A binder for this site on a bacterial quercetin dioxygenase-like cupin family protein faces a mixed chemical problem. Prolines, valines and a tryptophan offer nonpolar surface to cover, but among them lie glutamates, an arginine and a lysine, whose charges need either water or a polar partner.

The target sequence: MDIRKIDWNSIPWTPVRDGVERKAFSGDGATLALHRLKPGHEPKPHAHENEQIAYILAGTIRFVVGEEEHIIGPGGLLVIPPNIVHWGEVVGDEDVLNLDVFTPRRPEYA

The starting design, a helical minibinder of 70 residues: QTELEKEYEKYKAFAERALGHIVEIERILAEHGDQLDPGEYQSLKDDHASYVFLRGWALRQMEKTIKAMQ

In silico complex, binder last:
């Protein structure tokens, strides 16, 4: 097990799709991904085997998770179970800054 | 009213783009499905189901917005 100091500011933003950027790093058991989403971005539905914990740092997002909707602002948290379809829609005019924690790790991100 | 009209047009665009993804995935599976490895095939099937779900949701948002205009 390695001790690693991580500086978010040294990790560049990578475009994911129009209006959405990501940066990420992984430890041994988890991946952290920081997403920046602009109002009006096209939602992309997906599911993955990882459990996802979403933490909203800025802006307001509507998460649609299966048949449920959750509107979450800064400081808000949501646990998204494995293998359930979900997507996010930016609410209002502010960009969303969303920190996601994935377990187990997602090596394709970082 | 203008905000409701913008909201309606947003969800209409989401539904239209989702349908585009659905149609393209169906085309790929019909034309090339037996040439995909099982992981690629399953990934497309999962994406298809996900966009069907998103399109249904977007259509319901349009309906809610129309009711709010009344």
């Amino acid at each position: 097990m390695d001790i690693r100091k991580i500086d978010w500011n040294s990790i560049p933003w990578t475009p994911v799709r129009d209006g959405v950027e990501r940066k990420a790093f992984s430890g041994d058991g988890a991946t952290l991904a920081l997403h920046r989403l602009k109002p009006g971005h096209e939602p992309k539905p997906h599911a993955h085997e990882n459990e996802q914990i979403a933490y909203i740092l800025a802006g307001t997002i509507r998460f649609v998770v299966g048949e449920e909707e959750h509107i979450i602002g800064p400081g808000g948290l949501l646990v998204i179970p494995p293998n359930i379809v979900h997507w996010g829609e930016v609410v209002g005019d502010e960009d969303v800054l969303n920190l996601d924690v994935f377990t187990p790790r997602r090596p394709e991100y970082a | 009213q203008t905000e409701l009209e913008k909201e309606y047009e947003k969800y209409k665009a989401f539904a239209e783009r989702a349908l585009g993804h659905i149609v393209e995935i169906e085309r790929i599976l019909a034309e090339h499905g037996d040439q995909l490895d099982p992981g690629e095939y399953q990934s497309l099937k999962d994406d298809h189901a996900s966009y069907v779900f998103l399109r249904g949701w977007a259509l319901r948002q349009m309906e809610k917005t129309i009711k709010a205009m009344q």

Structures and binding effects in this document are inferred by computation and have not been measured.

The site comprises the target's strand residues R62, V64, E69, W87 and E89 and its loop residues E42 to H46, G66, E67 and V85. The binder's first helix faces target E42, P43, R62 and E89, while its second lies across target P45, W87 and their neighbours. Each trial edits the parent sequence, meaning the best design so far, and is compared with it. Residues belong to the binder unless marked as the target's.

Q: What happens when Y51I and F53M are made together in the second helix?

A: Predicted binding is greatly reduced. In the parent sequence, Y51 rests on target P45, and F53 lies against target G66, E67, V85 and W87. With both rings replaced by aliphatic side chains, the binder has no reliable placement, and the effects of the two edits cannot be separated.

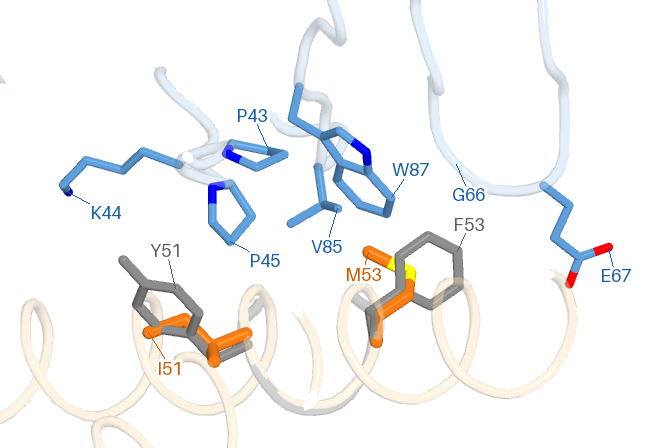
F53M and Y51I are overlaid on the parent's pose near target P45, V85 and W87, with old side chains gray, new ones orange and target residues blue. In every panel, a dashed line is a polar contact in that particular model; only those that persist from model to model count as bonds in the text.

Q: What does F53V do on its own?

A: It improves predicted binding, and V53 joins the parent sequence. Valine keeps the nonpolar contact with target V85 and W87 but no longer reaches target G66 and E67. A compact side chain may fit better because it covers the hydrophobic patch without pressing a ring against an acidic loop.

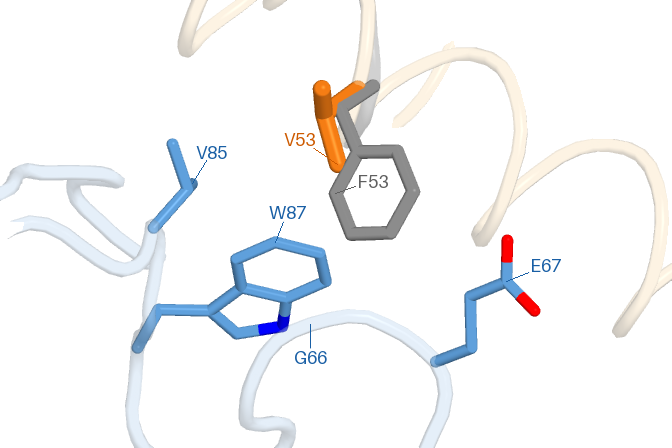
F53V is shown with target G66, E67, V85 and W87.

Q: How does the design respond to K10R, F14I, S50V and W57V, spread over both helices?

A: Predicted binding is sharply reduced. The parent sequence pairs K10 with target E89, sets F14 against target P43 and E89, and tucks S50 beside target P45 and V85. W57 covers target V64 and W87 and hydrogen-bonds to target E69. Losing two large rings plausibly strips away packing, but the variant has no dependable bound structure, and no single edit can be blamed.

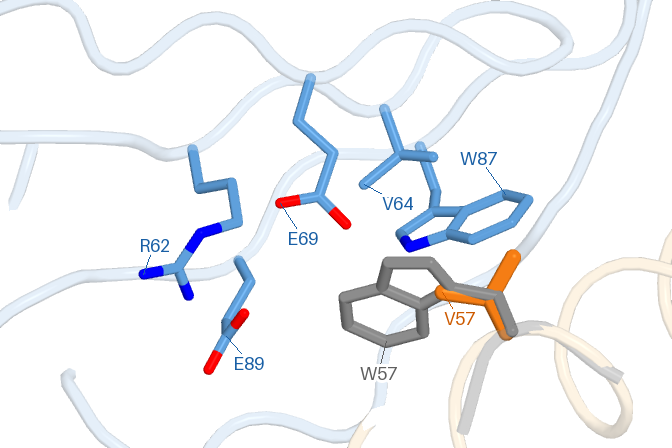
W57V is overlaid on the parent's pose beside target V64, E69 and W87.

Q: What follows from K10F, R17S, S50L and K64N?

A: The result is a large reduction in predicted binding. The first two edits remove the positive charges that pair with target E89 and E42, and S50L adds bulk beside target P45 and V85. K64 has no lasting contact to lose. The variant cannot be placed with confidence, so both lost charge and crowding remain possible causes.

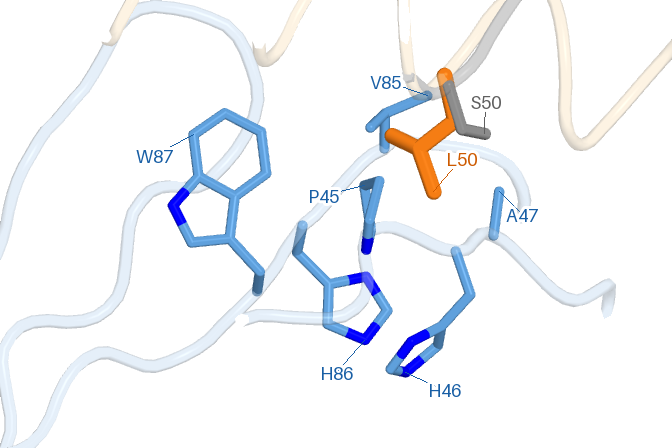
S50L is overlaid on the parent's pose near target P45, H46, V85 and W87.

Q: And what does S50L do by itself?

A: Predicted binding is again greatly reduced. Serine fits against target P45 and V85, whereas with leucine no convincing complex forms, which suggests there is little room between these loops. This edit could account for the previous result, although that does not show its companions to be harmless.

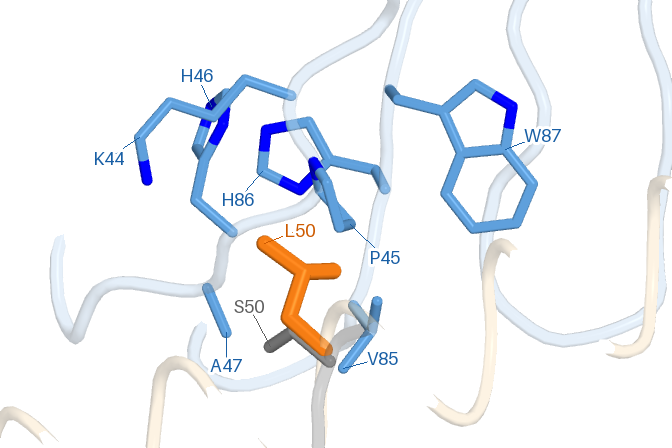
S50L is overlaid on the parent's pose among target K44 to A47 and V85 to W87.

Q: What is the effect of Y51Q, one position along?

A: Predicted binding is essentially unchanged, and the parent sequence keeps Y51. Glutamine gives up the ring's contact with target P45, but V53 now touches that proline and S50 hydrogen-bonds to its backbone. In the first helix, F14 shifts from target E89 to target E42, which loses its packing with R17 and its hydrogen bond with H21. These gains and losses appear to balance.

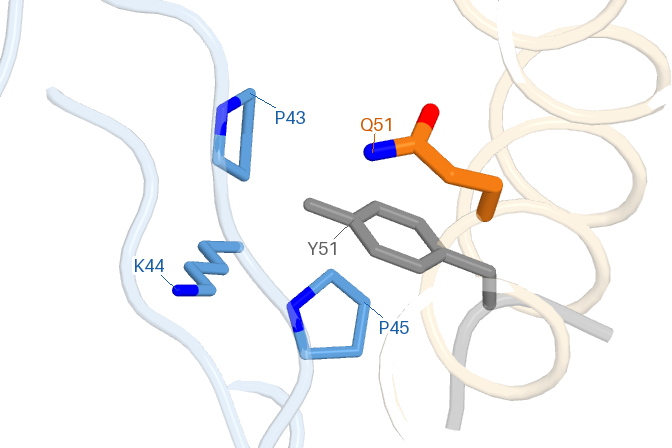
Y51Q is shown beside target P43, K44 and P45.

Q: How do Y51F and W57Y fare together?

A: They reduce predicted binding greatly, and the binder's position becomes uncertain. Y51F removes a hydroxyl from the ring on target P45, while W57Y replaces the indole that spans target V64 and W87 and bonds to target E69. Since position 51 tolerates glutamine, W57Y is the likelier cause, though this trial does not isolate it.

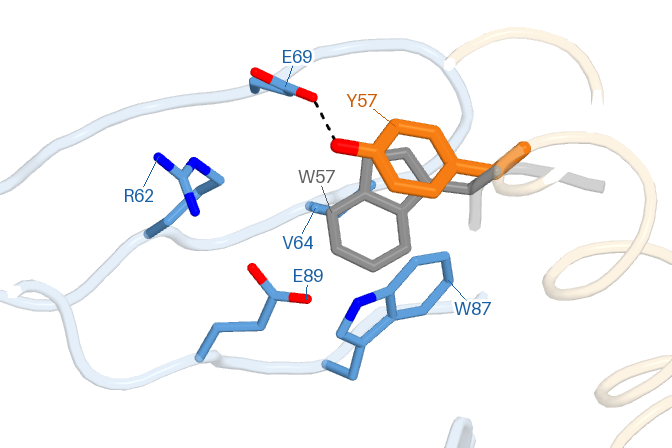
W57Y is shown with target V64, E69 and W87.

Q: What does R17Y do in the first helix?

A: Predicted binding is much reduced. Arginine forms a salt bridge with target E42. Tyrosine still lies against that glutamate and adds packing and a backbone hydrogen bond at target P43, but it has no charge to offer. The hydrogen bonds from H21 to target E42 and from Y11 to target R62 also disappear, so the new contacts seem to be worth less than the polar ones lost.

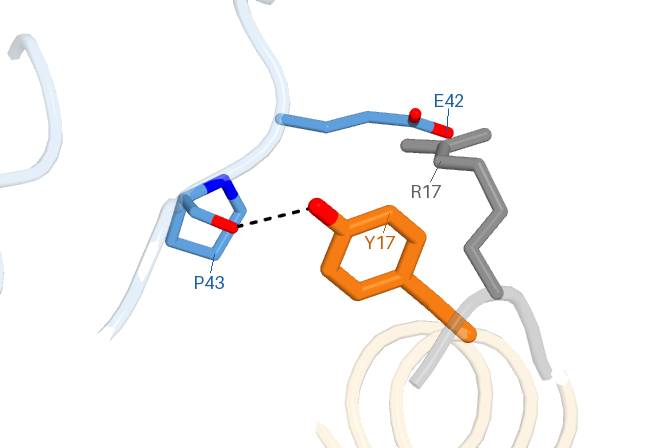
R17Y is shown next to target E42 and P43.

Q: What comes of combining Y11F, L54V, Q61R and T65I?

A: This set strongly reduces predicted binding. Without its hydroxyl, residue 11 loses its hydrogen bonds to target R62 and E89 and only grazes target E69. V54 keeps target P45 and W87 but falls short of target P43, and residue 65 makes no steady contact in either form.

R61 turns a hydrogen bond with target E69 into a salt bridge, and D47 pairs with target K44. Meanwhile W57 loses its bond to target E69 and V53 leaves target W87. The added charge pairs apparently cannot offset the losses.

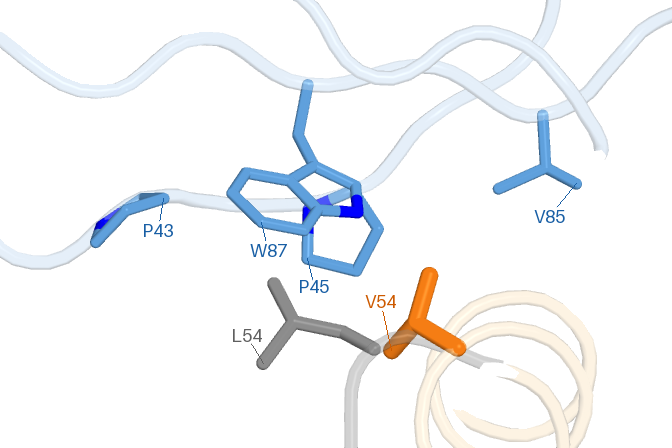
L54V is shown with target P43, P45, V85 and W87.

Q: How does L54V behave alone?

A: Predicted binding is reduced by a wide margin. Leucine reaches target P43, P45 and W87, while valine touches only target P45. The first helix suffers too, as K10 loses its salt bridge to target E89, Y11 its bond to target R62 and F14 its contact with target P43. New contacts from D47 to target K44 and from W57 to target E67 do not compensate. Valine branches close to the backbone, which may change how the helices sit on the site.

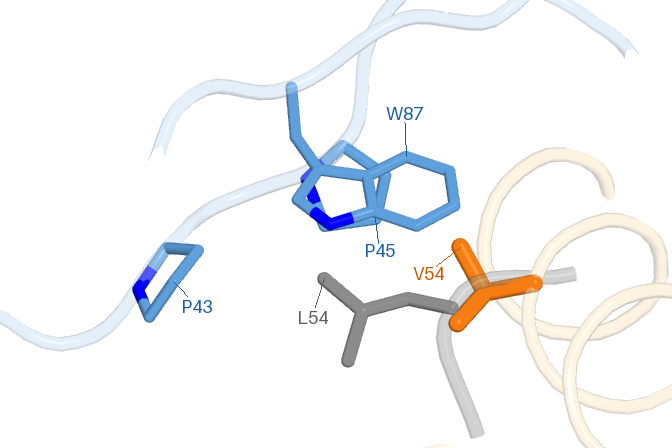
L54V is shown against target P43, P45 and W87.

Q: What difference does S50T make?

A: It greatly reduces predicted binding, leaving no well-defined complex. Threonine retains serine's hydroxyl and adds just a methyl group near target P45 and V85. Taken with S50L, this points to a tight limit on size at position 50.

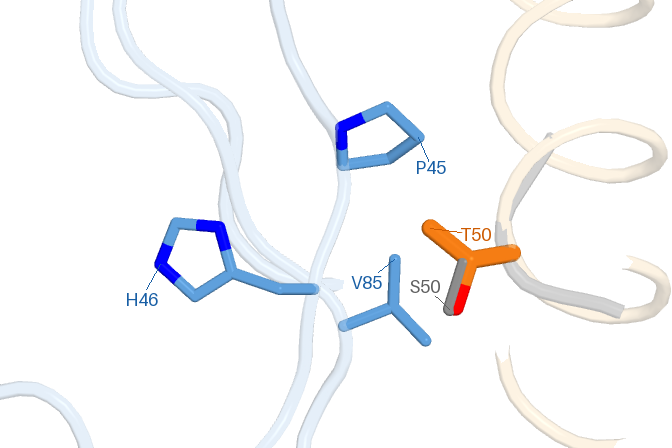
S50T is overlaid on the parent's pose beside target P45, H46 and V85.

Q: Where do H21R, D47K, Y51V and V53Y take the design?

A: Predicted binding is heavily reduced, and no trustworthy arrangement emerges. H21R replaces a hydrogen-bond partner of target E42, D47K reverses a charge with no regular partner, and Y51V takes the ring off target P45. V53Y returns a ring to the spot over target V85 and W87 where valine outperforms phenylalanine. Any of these could contribute.

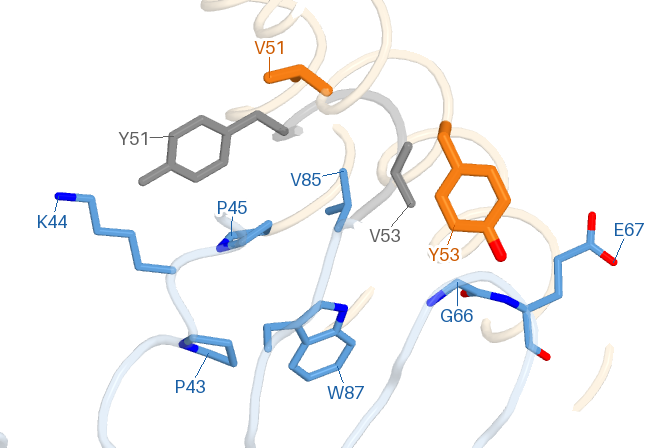
V53Y and Y51V are shown with target P45, G66, E67, V85 and W87.

Q: What about H21Y with W57R?

A: The pair brings a steep reduction in predicted binding. It replaces the histidine bonded to target E42 and the indole lying over target V64 and W87. Arginine could in principle pair with a nearby target glutamate, but there is no reliable bound structure to show this or to tell the edits apart.

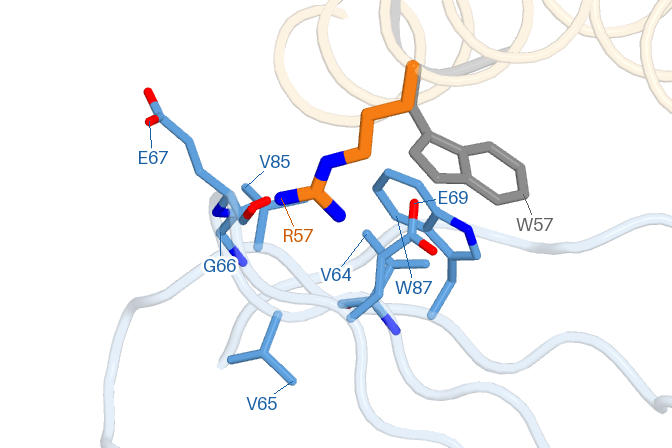
W57R is overlaid on the parent's pose near target V64, E67, E69 and W87.

Q: How does the design respond to F14Y and Q61S, one in each helix?

A: Predicted binding is improved, and both edits enter the parent sequence. Y14 preserves the ring's packing against target P43 and E89 and adds a hydrogen bond to that glutamate. The shorter S61 only brushes target E69, to which glutamine is hydrogen-bonded, and Y11 loses its bond to target R62. The new tyrosine hydroxyl is an attractive explanation, but either edit could supply the gain.

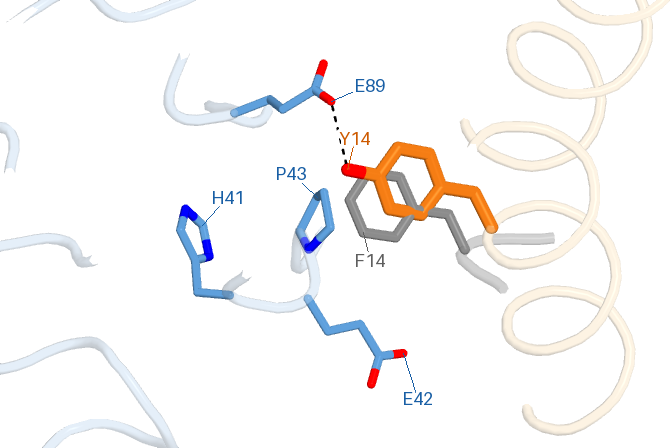
F14Y is shown with target E42, P43 and E89.

Q: What is the result of K10Y, Y14F, S50A and L54A?

A: Together they improve predicted binding, and this variant becomes the parent sequence. K10 pairs with target E89 but sits near the like charge of target R62, whereas Y10 packs against and hydrogen-bonds to both. F14 gives up target E89 and lies on target P43 and W87. A50 keeps serine's contacts with target P45 and V85, and A54 holds target P45 and W87 while releasing target P43.

Elsewhere, Y11 bonds to target E69 as W57 ceases to, W57 reaches target E67, H21 settles against target E42, and V53 leaves target W87. Relief of charge repulsion and a close fit by small, helix-favoring alanines may both help, though neither is tested alone.

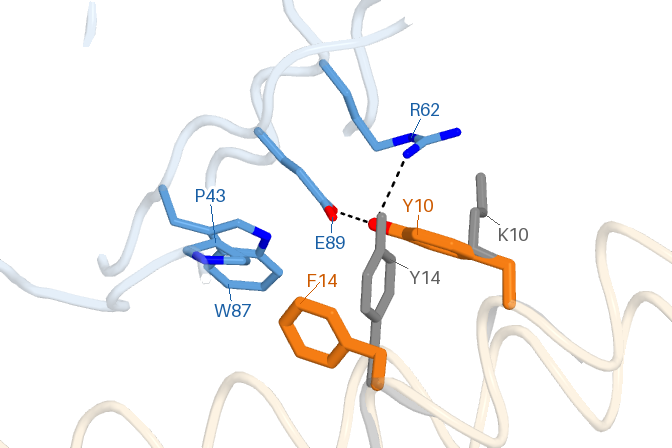
K10Y and Y14F are shown with target P43, R62, W87 and E89, with the earlier binder overlaid on the new pose.

Q: What do Y10R and A54V do to this parent sequence?

A: They reduce predicted binding severely. R10 forms salt bridges with target E69 and E89 but puts positive charge back beside target R62. V54 touches target P45 and W87 just as alanine does, so its contacts reveal no penalty. Still, valine does poorly here in isolation, while leucine and alanine both appear in parent sequences, hinting that shape matters more than size.

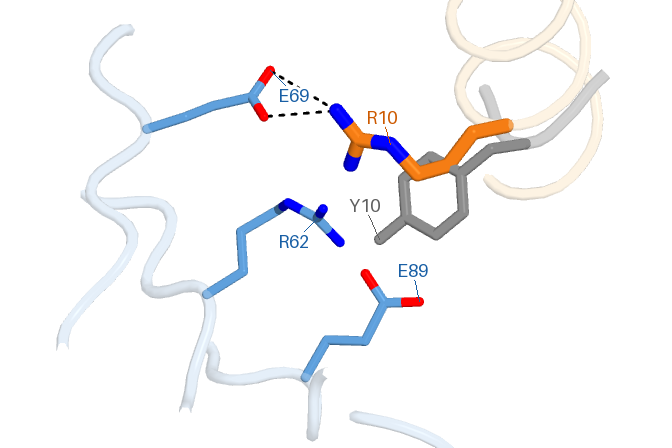
Y10R is shown among target R62, E69 and E89.

Q: How does Y10K fare alongside W57R?

A: Predicted binding is reduced. K10 loses the tyrosine's bonds and packing, leaving only a like charge near target R62. R57 stays against target V64 and E67, bonds to the backbone of target G66 and E67, and forms a salt bridge with target E69, but it no longer covers target W87. These polar gains seem insufficient to repay what the two rings provide.

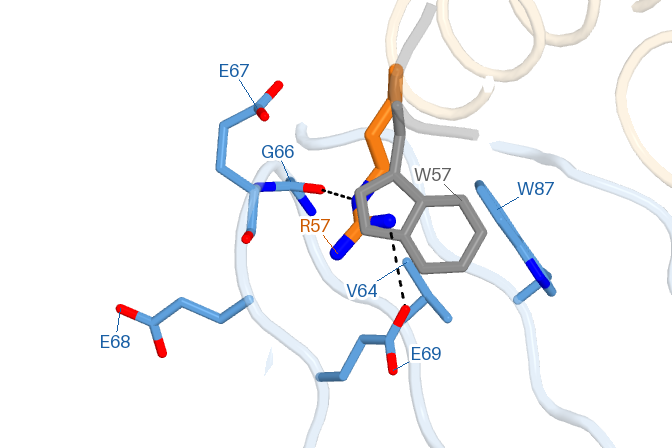
W57R is shown with target V64, G66, E67, E69 and W87.

Q: What happens with Y10E and A50M?

A: Predicted binding is greatly reduced. E10 makes no lasting contact, giving up target R62 and E89, perhaps because the latter repels it. M50 keeps target P45 and V85 and adds target H46, but it brings bulk where leucine and threonine are poorly tolerated. Either edit may be responsible, and new contacts from R17 to target E42 and from W57 to target E69 do not rescue the variant.

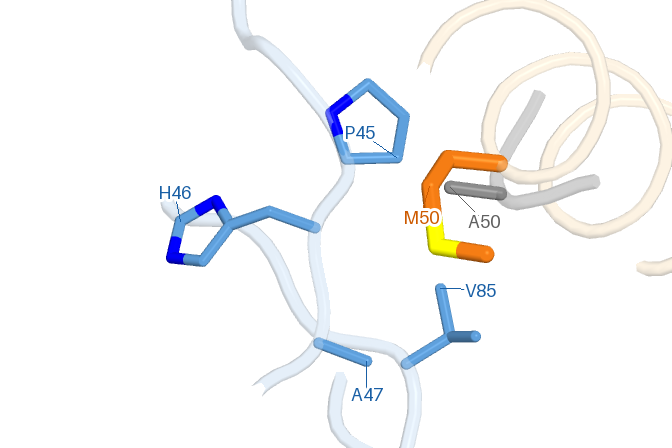
A50M is shown beside target P45, H46, A47 and V85.

The best design overall carries K10Y, S50A, F53V, L54A and Q61S, with position 14 back at phenylalanine. Its predicted binding is greatly improved over the start, and its interface is modelled with confidence.

Its sequence: QTELEKEYEYYKAFAERALGHIVEIERILAEHGDQLDPGEYQSLKDDHAAYVVARGWALRSMEKTIKAMQ

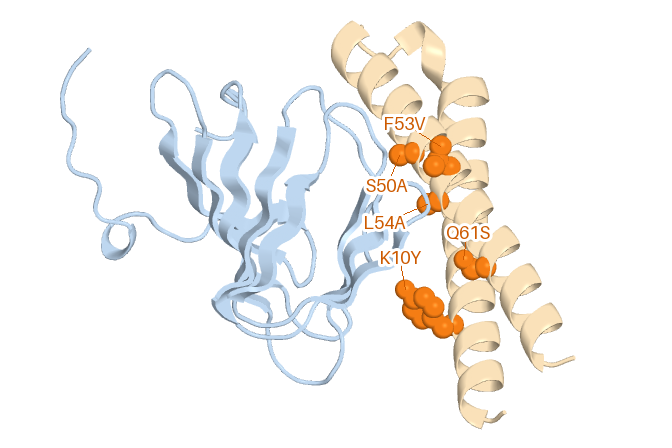
The whole final complex is shown with the target pale blue, the binder pale orange and the side chains that differ from the start as orange spheres.

On the first helix, the predictions favor neutral rings that can hydrogen-bond to the target's charges: Y10 between target R62 and E89, Y11 at target E69 and H21 at target E42. F14 adds nonpolar packing on target P43 and W87. On the second helix, they favor small side chains over the hydrophobic centre, with A50, V53 and A54 together meeting target P45, V85 and W87. Beside them, the broad ring of W57 covers target V64, E67 and W87. Every variant lacking it has reduced predicted binding, although it is never edited alone. D47 and R60 add salt bridges to target K44 and E67, and position 51 accepts glutamine in an earlier parent sequence.

The predictions disfavor anything larger than serine at position 50, valine at 54 and tyrosine in place of R17, and they prefer valine to a ring at 53. Less directly, they argue against either charge at position 10. Extra salt bridges do not by themselves signal better predicted binding at this site, where the fit of each side chain appears to matter more.